Substitutions in an antibody Fv against UPF0125 protein V0R53_23020

The target is UPF0125 protein V0R53_23020, or possibly one domain of it: MQVEVAYATAEQQWLLTVDVAPGTTLREAVRLSGVAEQVPGLDINACPLGIFGKVVRDADQQVVVAGDRIELYRPLLIDPKEVRKQRADKVARVFKKAKR

The starting Fv, with its heavy chain (HC) and light chain (LC) each numbered sequentially: VH: QVQLQQSGAELARPGASVKLSCKASGYNFNYGVMQWLKQRPGQGLEWIGAIAILFDQTKFTQKFKDKATLTADKSSTTAYMQLSSLASEDSAVYYCARAELGDGNLDYWGQGTTLTVSS VL: QAVVTQESALTTSPGETVTLTCRSSTGAVTEDNGANWVQEKPDHLFTGLIGGTSIRNPGVPARFSGSLIGDKAALIITGAQTEDEAIYFCALWFNSYLVFGGGTKLTVL

The two are predicted to dock like this:
Amino acid sequence: MQVEVAYATAEQQWLLTVDVAPGTTLREAVRLSGVAEQVPGLDINACPLGIFGKVVRDADQQVVVAGDRIELYRPLLIDPKEVRKQRADKVARVFKKAKR
Amino acid sequence: QVQLQQSGAELARPGASVKLSCKASGYNFNYGVMQWLKQRPGQGLEWIGAIAILFDQTKFTQKFKDKATLTADKSSTTAYMQLSSLASEDSAVYYCARAELGDGNLDYWGQGTTLTVSS
Amino acid sequence: QAVVTQESALTTSPGETVTLTCRSSTGAVTEDNGANWVQEKPDHLFTGLIGGTSIRNPGVPARFSGSLIGDKAALIITGAQTEDEAIYFCALWFNSYLVFGGGTKLTVL
């Protein structure tokens, strides 16, 4: 099946098409696309991935659907709300443990 | 300070088109997603669709995909929604609301634009 | 087509804790639904309160919190105030589509 892989800055956009097997995860599809070779310094193993402007919570587990466009976000594009969300999730886990 | 300033009220005839605007300030417009919503009197909110500015990509609810067109002008930090083939059911208040790229939240809202379609 | 359901109306008193709920027709609400809570006050004044299930937007009072409770998303107002009288909408993401509930009218007496 075909999926797309997109990366962009304010100045330039990359859009690659990749054929992947059923059951391929978002992260795996990004690795197969070859985008890392085209964009020096992009950490494709750790960067946030999204579908249509919304980050996917677990891109290493979520399987692609045919026609998906996977977006790579630079870590510097993560706004303070995303950082607060990650901190809030961590605080919630600590709070639950402390109740024991 | 994030602000979304929408264009003024519109009066239109059936069959016409209108173009509504939403001027954004106080954040990096290129890394935003502008959402558009419809509210008719006595009804809840309907999500029309959104434009992811950085990727120049739009998504619409099926109901609106032939009714609405979303564009953006990065230099004026303004998002636009054009509504075509207007009918009485298009009379409503229309809102723009912002998400930052990646979060999917509707944190800041415009003040709304009232559209009246009358024969 | 997913339907998002909220209580049509709730009444509370100043100082009370009130919980508003948000149900999905497709099953249990999860973190993947990225629940949003939005407040509408008179003259179409909309404010986003919560996104991503539990994250307060900047400037939102601490009495507002969000969580998952059972199969639903919840907005919890701890110590309700008279100015909290408003309509509260829940919105859930279904992949790339956002669906709003019908809204809950909260009355604070």

All structures here are computer models of the target with the binder, and all binding outcomes are predictions drawn from them, not measurements.

Variant 1. HC Tyr31Thr + HC Arg98Ser + LC Asn95Tyr is made from the starting design. HC Tyr31, in CDR-H1, rests on target Leu77, HC Arg98 has no stable target contact, and LC Asn95, in CDR-L3, grazes target Lys54. The combination is predicted to be harmless but no real gain, so the starting design stays. In a shifted pose, LC Tyr95 lies against target Ile51, Gln62 and Asp68 and hydrogen-bonds to Asp68, while HC Phe55 and HC Tyr108 gain hydrogen bonds to target Arg69 and Arg87, respectively. HC Thr31 loses the Leu77 contact, so gains and losses may cancel.

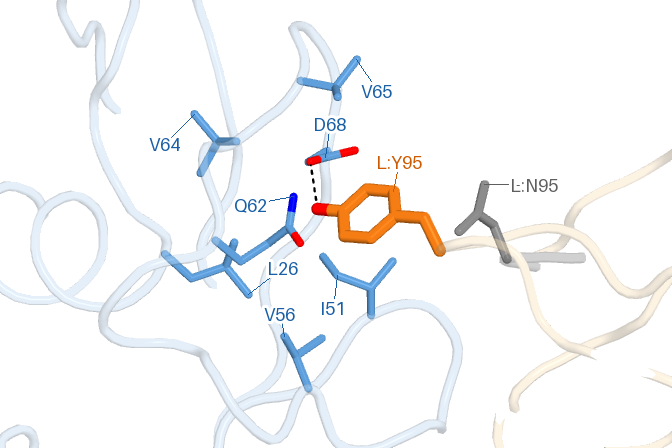
LC Asn95Tyr near target Ile51, Gln62 and Asp68, with the old side chain in gray, the new one in orange and target residues in blue. The close-ups each come from a single predicted structure, whose polar contacts are dashed; the description keeps to bonds found in a majority of the models.

Variant 2. HC Gln57Trp + HC Arg98Tyr introduces aromatic rings in CDR-H2 and CDR-H3. HC Gln57 sits against target Phe52, whereas HC Arg98 does not engage the target. This pair is predicted to be harmful and is dropped. No reliable complex emerges, so new contacts cannot be read. Tryptophan may be too bulky beside Phe52, or the tyrosine may disturb the base of CDR-H3.

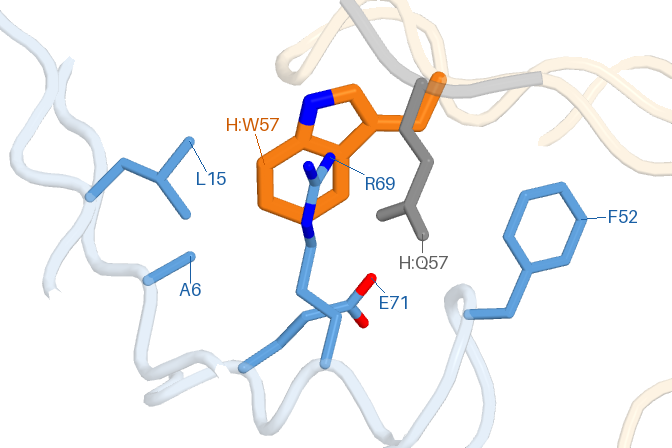
HC Gln57Trp with target Phe52, Arg69 and Glu71.

Variant 3. HC Gln57His + LC Asp32Ser changes the same neighbor of target Phe52, along with a CDR-L1 aspartate that forms a salt bridge with target Arg57. The variant is predicted to be helpful and becomes the best design so far. The pose moves, and HC His57 contacts both target Phe52 and Arg69. LC Ser32 only brushes target Lys54, and LC Glu31 also lets go of target Arg57. A compact, polar ring plausibly suits a site between an aromatic and a charged residue, although either substitution could drive the gain.

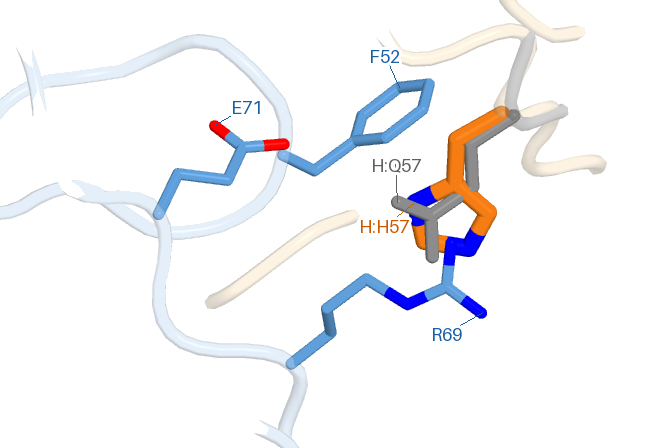
HC Gln57His with target Phe52, Arg69 and Glu71, the old binder superimposed on the new pose.

Variant 4. HC Asn30Arg + HC Leu54Phe + LC Ser32Pro comes next. HC Leu54, in CDR-H2, lies on target Ala8 and Thr9 and has a backbone hydrogen bond with Gln13. HC Asn30 lightly touches target Ala10, as LC Ser32 does target Lys54. Together the substitutions are predicted to be very harmful, and none is kept. The model finds no dependable binding arrangement. The larger side chains may crowd target Ala8 through Ala10, and proline may distort CDR-L1.

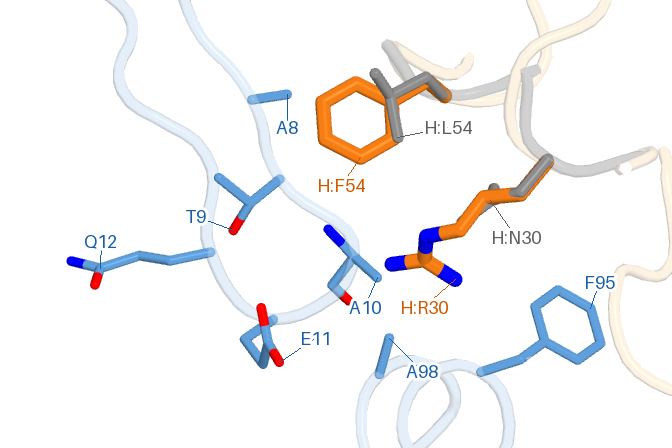
HC Leu54Phe and HC Asn30Arg near target Ala8, Thr9 and Ala10, the variant superimposed on the earlier design's pose.

Variant 5. HC Asn105Ala + LC Leu98Trp alters a residue in CDR-H3 and another in CDR-L3, neither in steady contact with the target. The change is predicted to be helpful, and both substitutions carry forward. With the pose adjusted, HC Ala105 meets target Arg84 and LC Trp98 lies against target Lys54. LC Trp93 also reaches target Phe52, and HC Glu100 forms a salt bridge with target Arg87. An indole offers a broad face to lysine's long aliphatic stem, which may account for part of the benefit.

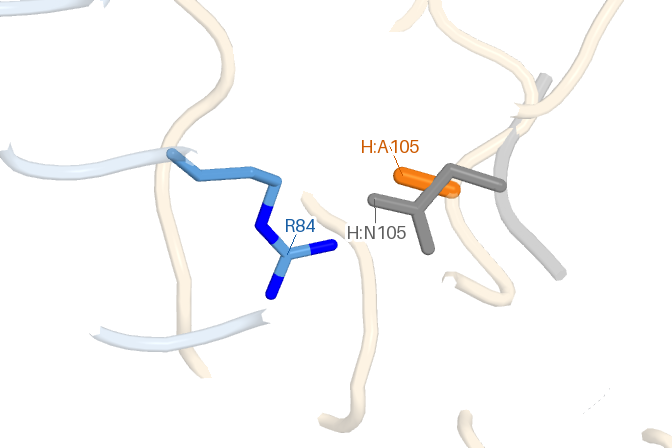
HC Asn105Ala with target Arg84, the old binder superimposed on the new pose.

Variant 6. In HC Asp56His + LC Glu31Asp + LC Asn95Leu, the clearest existing contact is the hydrogen bond from LC Asn95 to target Gln62. HC Asp56 skims target Gln13, and LC Glu31 currently has no steady partner. The set is predicted to be harmful, so the design from variant 5 stands. LC Leu95 only grazes target Ile51 and Gln62, the other new residues add nothing, and HC Glu100 packs less with target Arg87. Leucine's side chain cannot hydrogen-bond, a likely cost beside this polar patch.

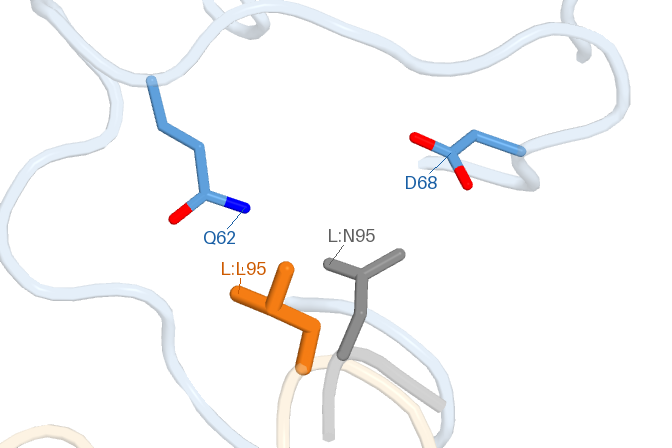
LC Asn95Leu with target Gln62 and Asp68.

Variant 7. HC Phe55Pro + LC Gly52Glu replaces a CDR-H2 ring that spans target strand residues Ala6, Tyr7, Ala8 and Glu71, plus nearby Tyr73. LC Gly52, in CDR-L2, makes only glancing contact with target Arg84. This variant is predicted to be severely harmful and is discarded. It yields no trustworthy pose. Proline probably cannot cover the surface that phenylalanine does, and it constrains the loop backbone, though the glutamate may contribute too.

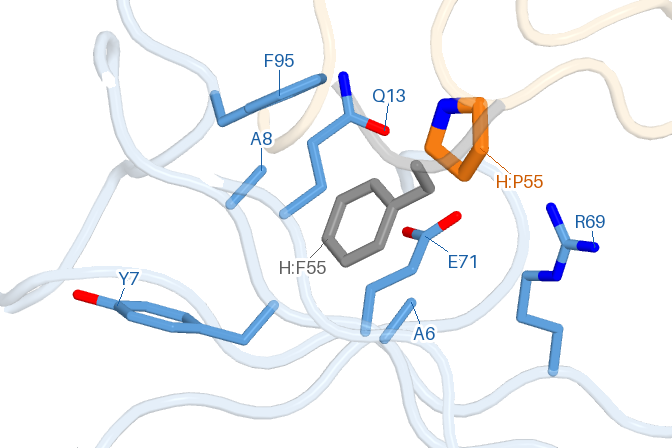
HC Phe55Pro with target Ala6, Tyr7, Ala8 and Glu71.

Variant 8. HC Leu54Met + LC Ile55Val makes conservative hydrophobic swaps. HC Leu54 covers target Ala8 and Thr9, and LC Ile55, in CDR-L2, leans on target Lys81 and Arg84. The pair is predicted to be harmful and is not retained. HC Met54 keeps Ala8 and the backbone hydrogen bond with Gln13 but loses Thr9. LC Val55 contacts target Lys85 instead of its former partners, and HC Glu100 loosens against target Arg87. Side-chain shape seems to matter here, beyond hydrophobicity alone.

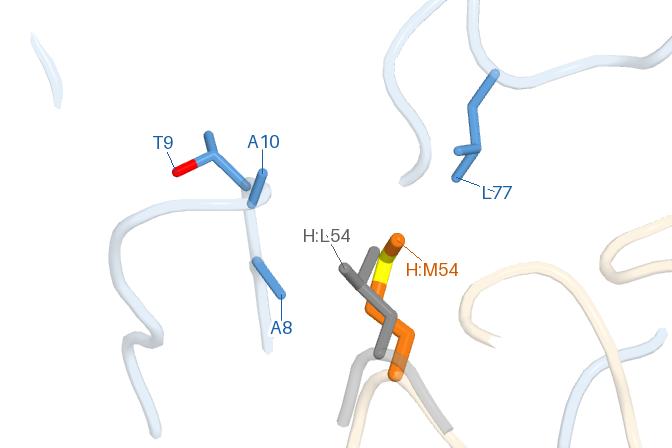
HC Leu54Met with target Ala8, Thr9 and Ala10.

Variant 9. HC Ala105Glu + LC Gly52Glu + LC Ser96Leu adds negative charge near target Arg84, which HC Ala105 contacts and LC Gly52 just reaches. LC Ser96 brushes target Ile51 and Phe52. The result is predicted to be harmful, leaving the best design so far unchanged. In a displaced pose, LC Glu52 forms a salt bridge with target Lys54 and touches Lys97, but HC Glu105 and LC Leu96 find no stable partners. HC Glu100 loses its salt bridge with target Arg87, and LC Trp93 leaves target Phe52. The new charge pair apparently does not repay these losses.

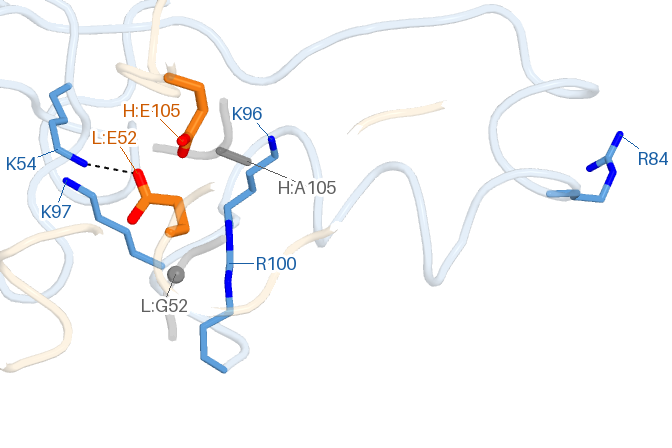
LC Gly52Glu and HC Ala105Glu with target Lys54, Arg84 and Lys97.

Variant 10. HC Asn30Ala + LC Arg56Tyr changes residues at the margins: HC Asn30 grazes target Ala10, and LC Arg56, in CDR-L2, grazes target Arg84. This combination is predicted to be helpful and is adopted as the best design so far. LC Tyr56 has a backbone hydrogen bond with target Arg84 and nestles against Arg87 and Ala88, while HC Ala30 makes no lasting contact. HC Ala52 gains target Phe52 and HC Asp103 gains target Lys81, although HC Glu100 parts from Arg87. Replacing a positive charge with a neutral ring plausibly suits this arginine-rich stretch.

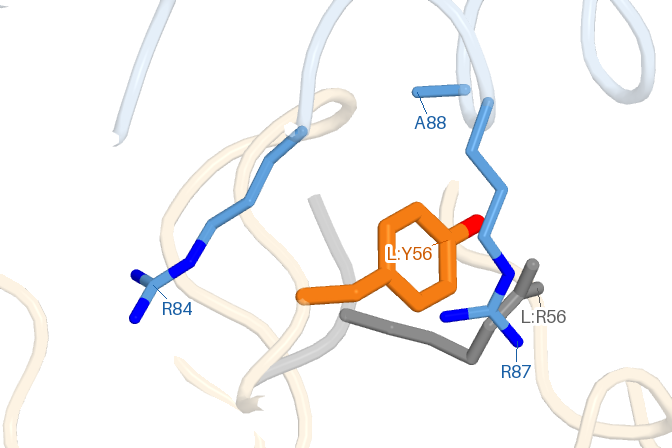
LC Arg56Tyr with target Arg84, Arg87 and Ala88, the old binder superimposed on the new pose.

Variant 11. HC Ala52Asn + HC His57Tyr + LC Tyr56Arg enlarges HC residues that flank target Phe52, with His57 also touching Arg69, and reverts the LC tyrosine beside target Arg84, Arg87 and Ala88. The variant is predicted to be strongly harmful and is set aside. Both new HC residues keep their partners, and HC Asn52 even hydrogen-bonds to target Glu71. LC Arg56 retains the backbone hydrogen bond but loses Arg87 and Ala88, and HC Asp103 leaves target Lys81. Renewed charge repulsion or crowding around Phe52 may contribute, but the contacts do not fully explain so large a drop.

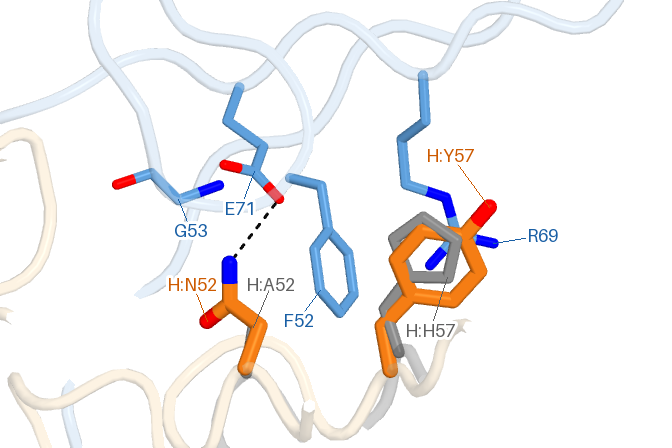
HC His57Tyr and HC Ala52Asn with target Phe52, Arg69 and Glu71.

Variant 12. HC Tyr31Leu + HC Asp103Thr removes a ring that now skims target Ala8, Thr9 and Ala10, and a CDR-H3 acid that sits against target Lys81. The pair is predicted to be very harmful, so the design from variant 10 remains. HC Leu31 only grazes target Ala8, and HC Thr103 only grazes target Gly53 and Lys54. As the pose shifts, HC Leu54 and Phe55 move toward target Gln13, with Leu54 losing Ala8 and Thr9 and Phe55 losing Ala6. This slippage of CDR-H2 is a likely cause, despite a new contact between HC Val33 and target Phe52.

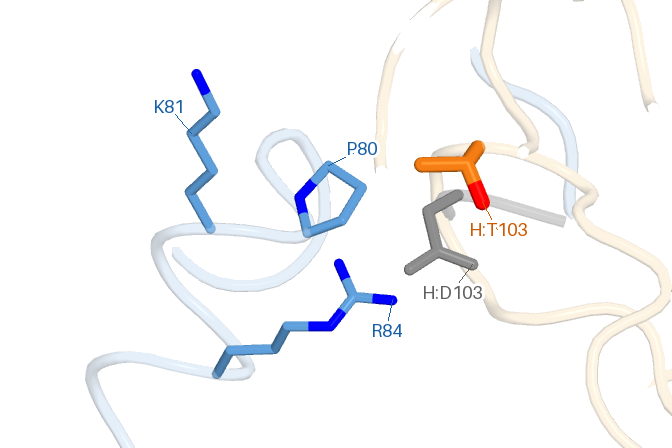
HC Asp103Thr with target Pro80, Lys81 and Arg84.

Variant 13. HC Ala52Pro + HC Phe55Asn falls entirely within CDR-H2, where Ala52 adjoins target Phe52 and Phe55 covers target Ala6, Tyr7, Ala8, Glu71 and Tyr73. These substitutions are predicted to be highly harmful and are rejected. No convincing complex forms. As in variant 7, the loss of Phe55 coincides with failure to settle on the target, suggesting that this ring is an anchor, though both variants also put a proline in the loop.

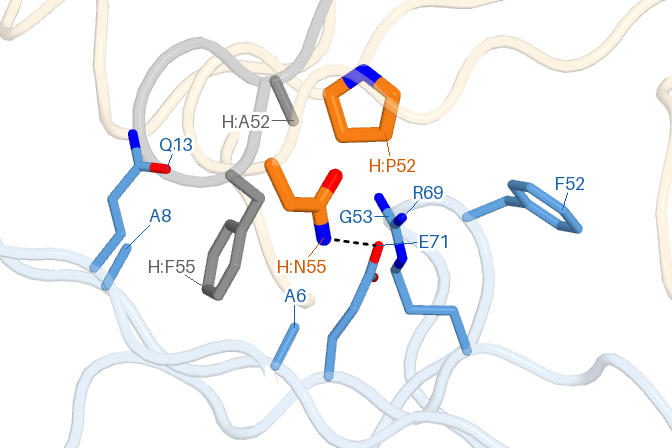
HC Phe55Asn and HC Ala52Pro with target Ala6, Ala8, Phe52 and Glu71.

Variant 14. HC Gly102Tyr + LC Tyr56Phe changes a CDR-H3 glycine whose backbone hydrogen-bonds to the backbone of target Gly53 and Val55. It also removes the hydroxyl from LC Tyr56, next to target Arg84, Arg87 and Ala88. The combination is predicted to be markedly harmful and goes no further. HC Tyr102 preserves the backbone bonds and adds contacts with target Pro48, Val55 and Tyr73. However, LC Phe56 disengages, and LC Ile55 loses target Lys81. The hydroxyl may matter, or tyrosine may strain a backbone shape that glycine adopts easily.

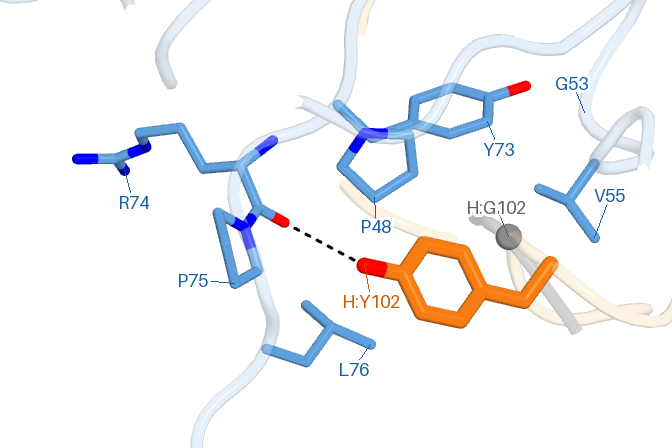
HC Gly102Tyr with target Pro48, Gly53, Val55 and Tyr73.

Variant 15. HC Ala105Asn + LC Asn57Asp + LC Pro58Tyr restores the original HC residue and changes CDR-L2. All the old residues border target Arg84, LC Pro58 firmly and the others lightly. The variant is predicted to be helpful and becomes the best design so far. Neither new LC residue holds the target, and HC Asn105 only brushes target Lys54. The pose shifts so that HC Trp47 meets target Phe52, HC Asp103 gains a backbone hydrogen bond with target Lys54, and LC Glu31 forms a salt bridge with target Arg57. Contacts with target Lys81 and the LC Tyr56 hydrogen bond disappear. The benefit thus seems indirect, perhaps from closer seating around target Phe52 through Arg57.

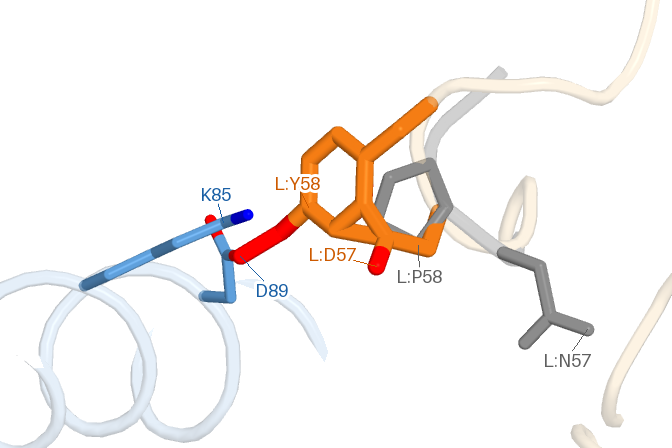
LC Pro58Tyr and LC Asn57Asp with target Lys85 and Asp89, the old binder superimposed on the new pose.

Variant 15 is the best design overall, with a confidently modeled interface, and is predicted to bind far better than the start. It carries HC Asn30Ala + HC Gln57His + LC Asp32Ser + LC Arg56Tyr + LC Asn57Asp + LC Pro58Tyr + LC Leu98Trp.

Its sequence is: VH: QVQLQQSGAELARPGASVKLSCKASGYNFAYGVMQWLKQRPGQGLEWIGAIAILFDHTKFTQKFKDKATLTADKSSTTAYMQLSSLASEDSAVYYCARAELGDGNLDYWGQGTTLTVSS VL: QAVVTQESALTTSPGETVTLTCRSSTGAVTESNGANWVQEKPDHLFTGLIGGTSIYDYGVPARFSGSLIGDKAALIITGAQTEDEAIYFCALWFNSYWVFGGGTKLTVL

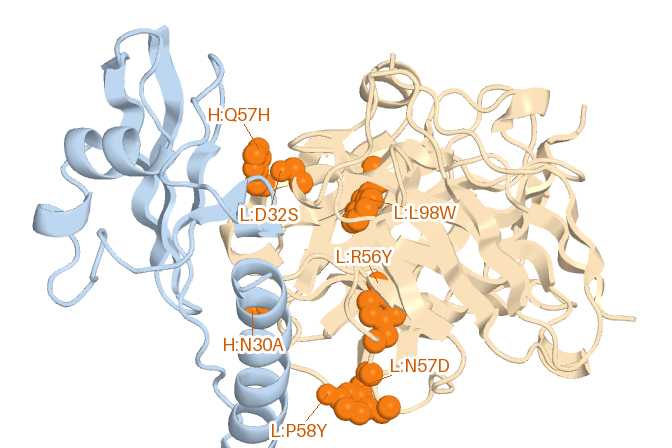
The whole final complex, with the target in pale blue, the binder in pale orange and the side chains that differ from the start as orange spheres.

The predictions favor a binder that surrounds target Phe52, here with HC Trp47, Ala50, Ala52, His57 and Lys59 and LC Trp93. Small residues at HC 50 and 52 and a compact ring at HC 57 appear to suit that site. Beside it, the models favor aromatic HC Phe55 over target Ala6 through Ala8, Glu71 and Tyr73, branched HC Leu54 on target Ala8 and Thr9, and HC Tyr31 against target Leu77. In CDR-H3, Leu101 covers target Gly53 and Tyr73, Gly102 pairs with the backbone of target Gly53 and Val55, and Asp103 has a backbone hydrogen bond with target Lys54. The LC supplies Trp93 and Trp98 against target Lys54, a hydrogen-bonding residue at 95 near target Gln62 and Asp68, and acidic Glu31 for target Arg57. Contacts with target Lys81 through Ala88 come and go, and seem less essential.

The predictions argue against replacing HC Phe55 or Leu54, putting proline in CDR-H2, adding bulk around target Phe52, or returning a positive charge to LC 56. Because every variant combines substitutions, each of these preferences is an inference. A new hydrogen bond or salt bridge does not ensure a predicted gain, especially when established contacts are lost to make it.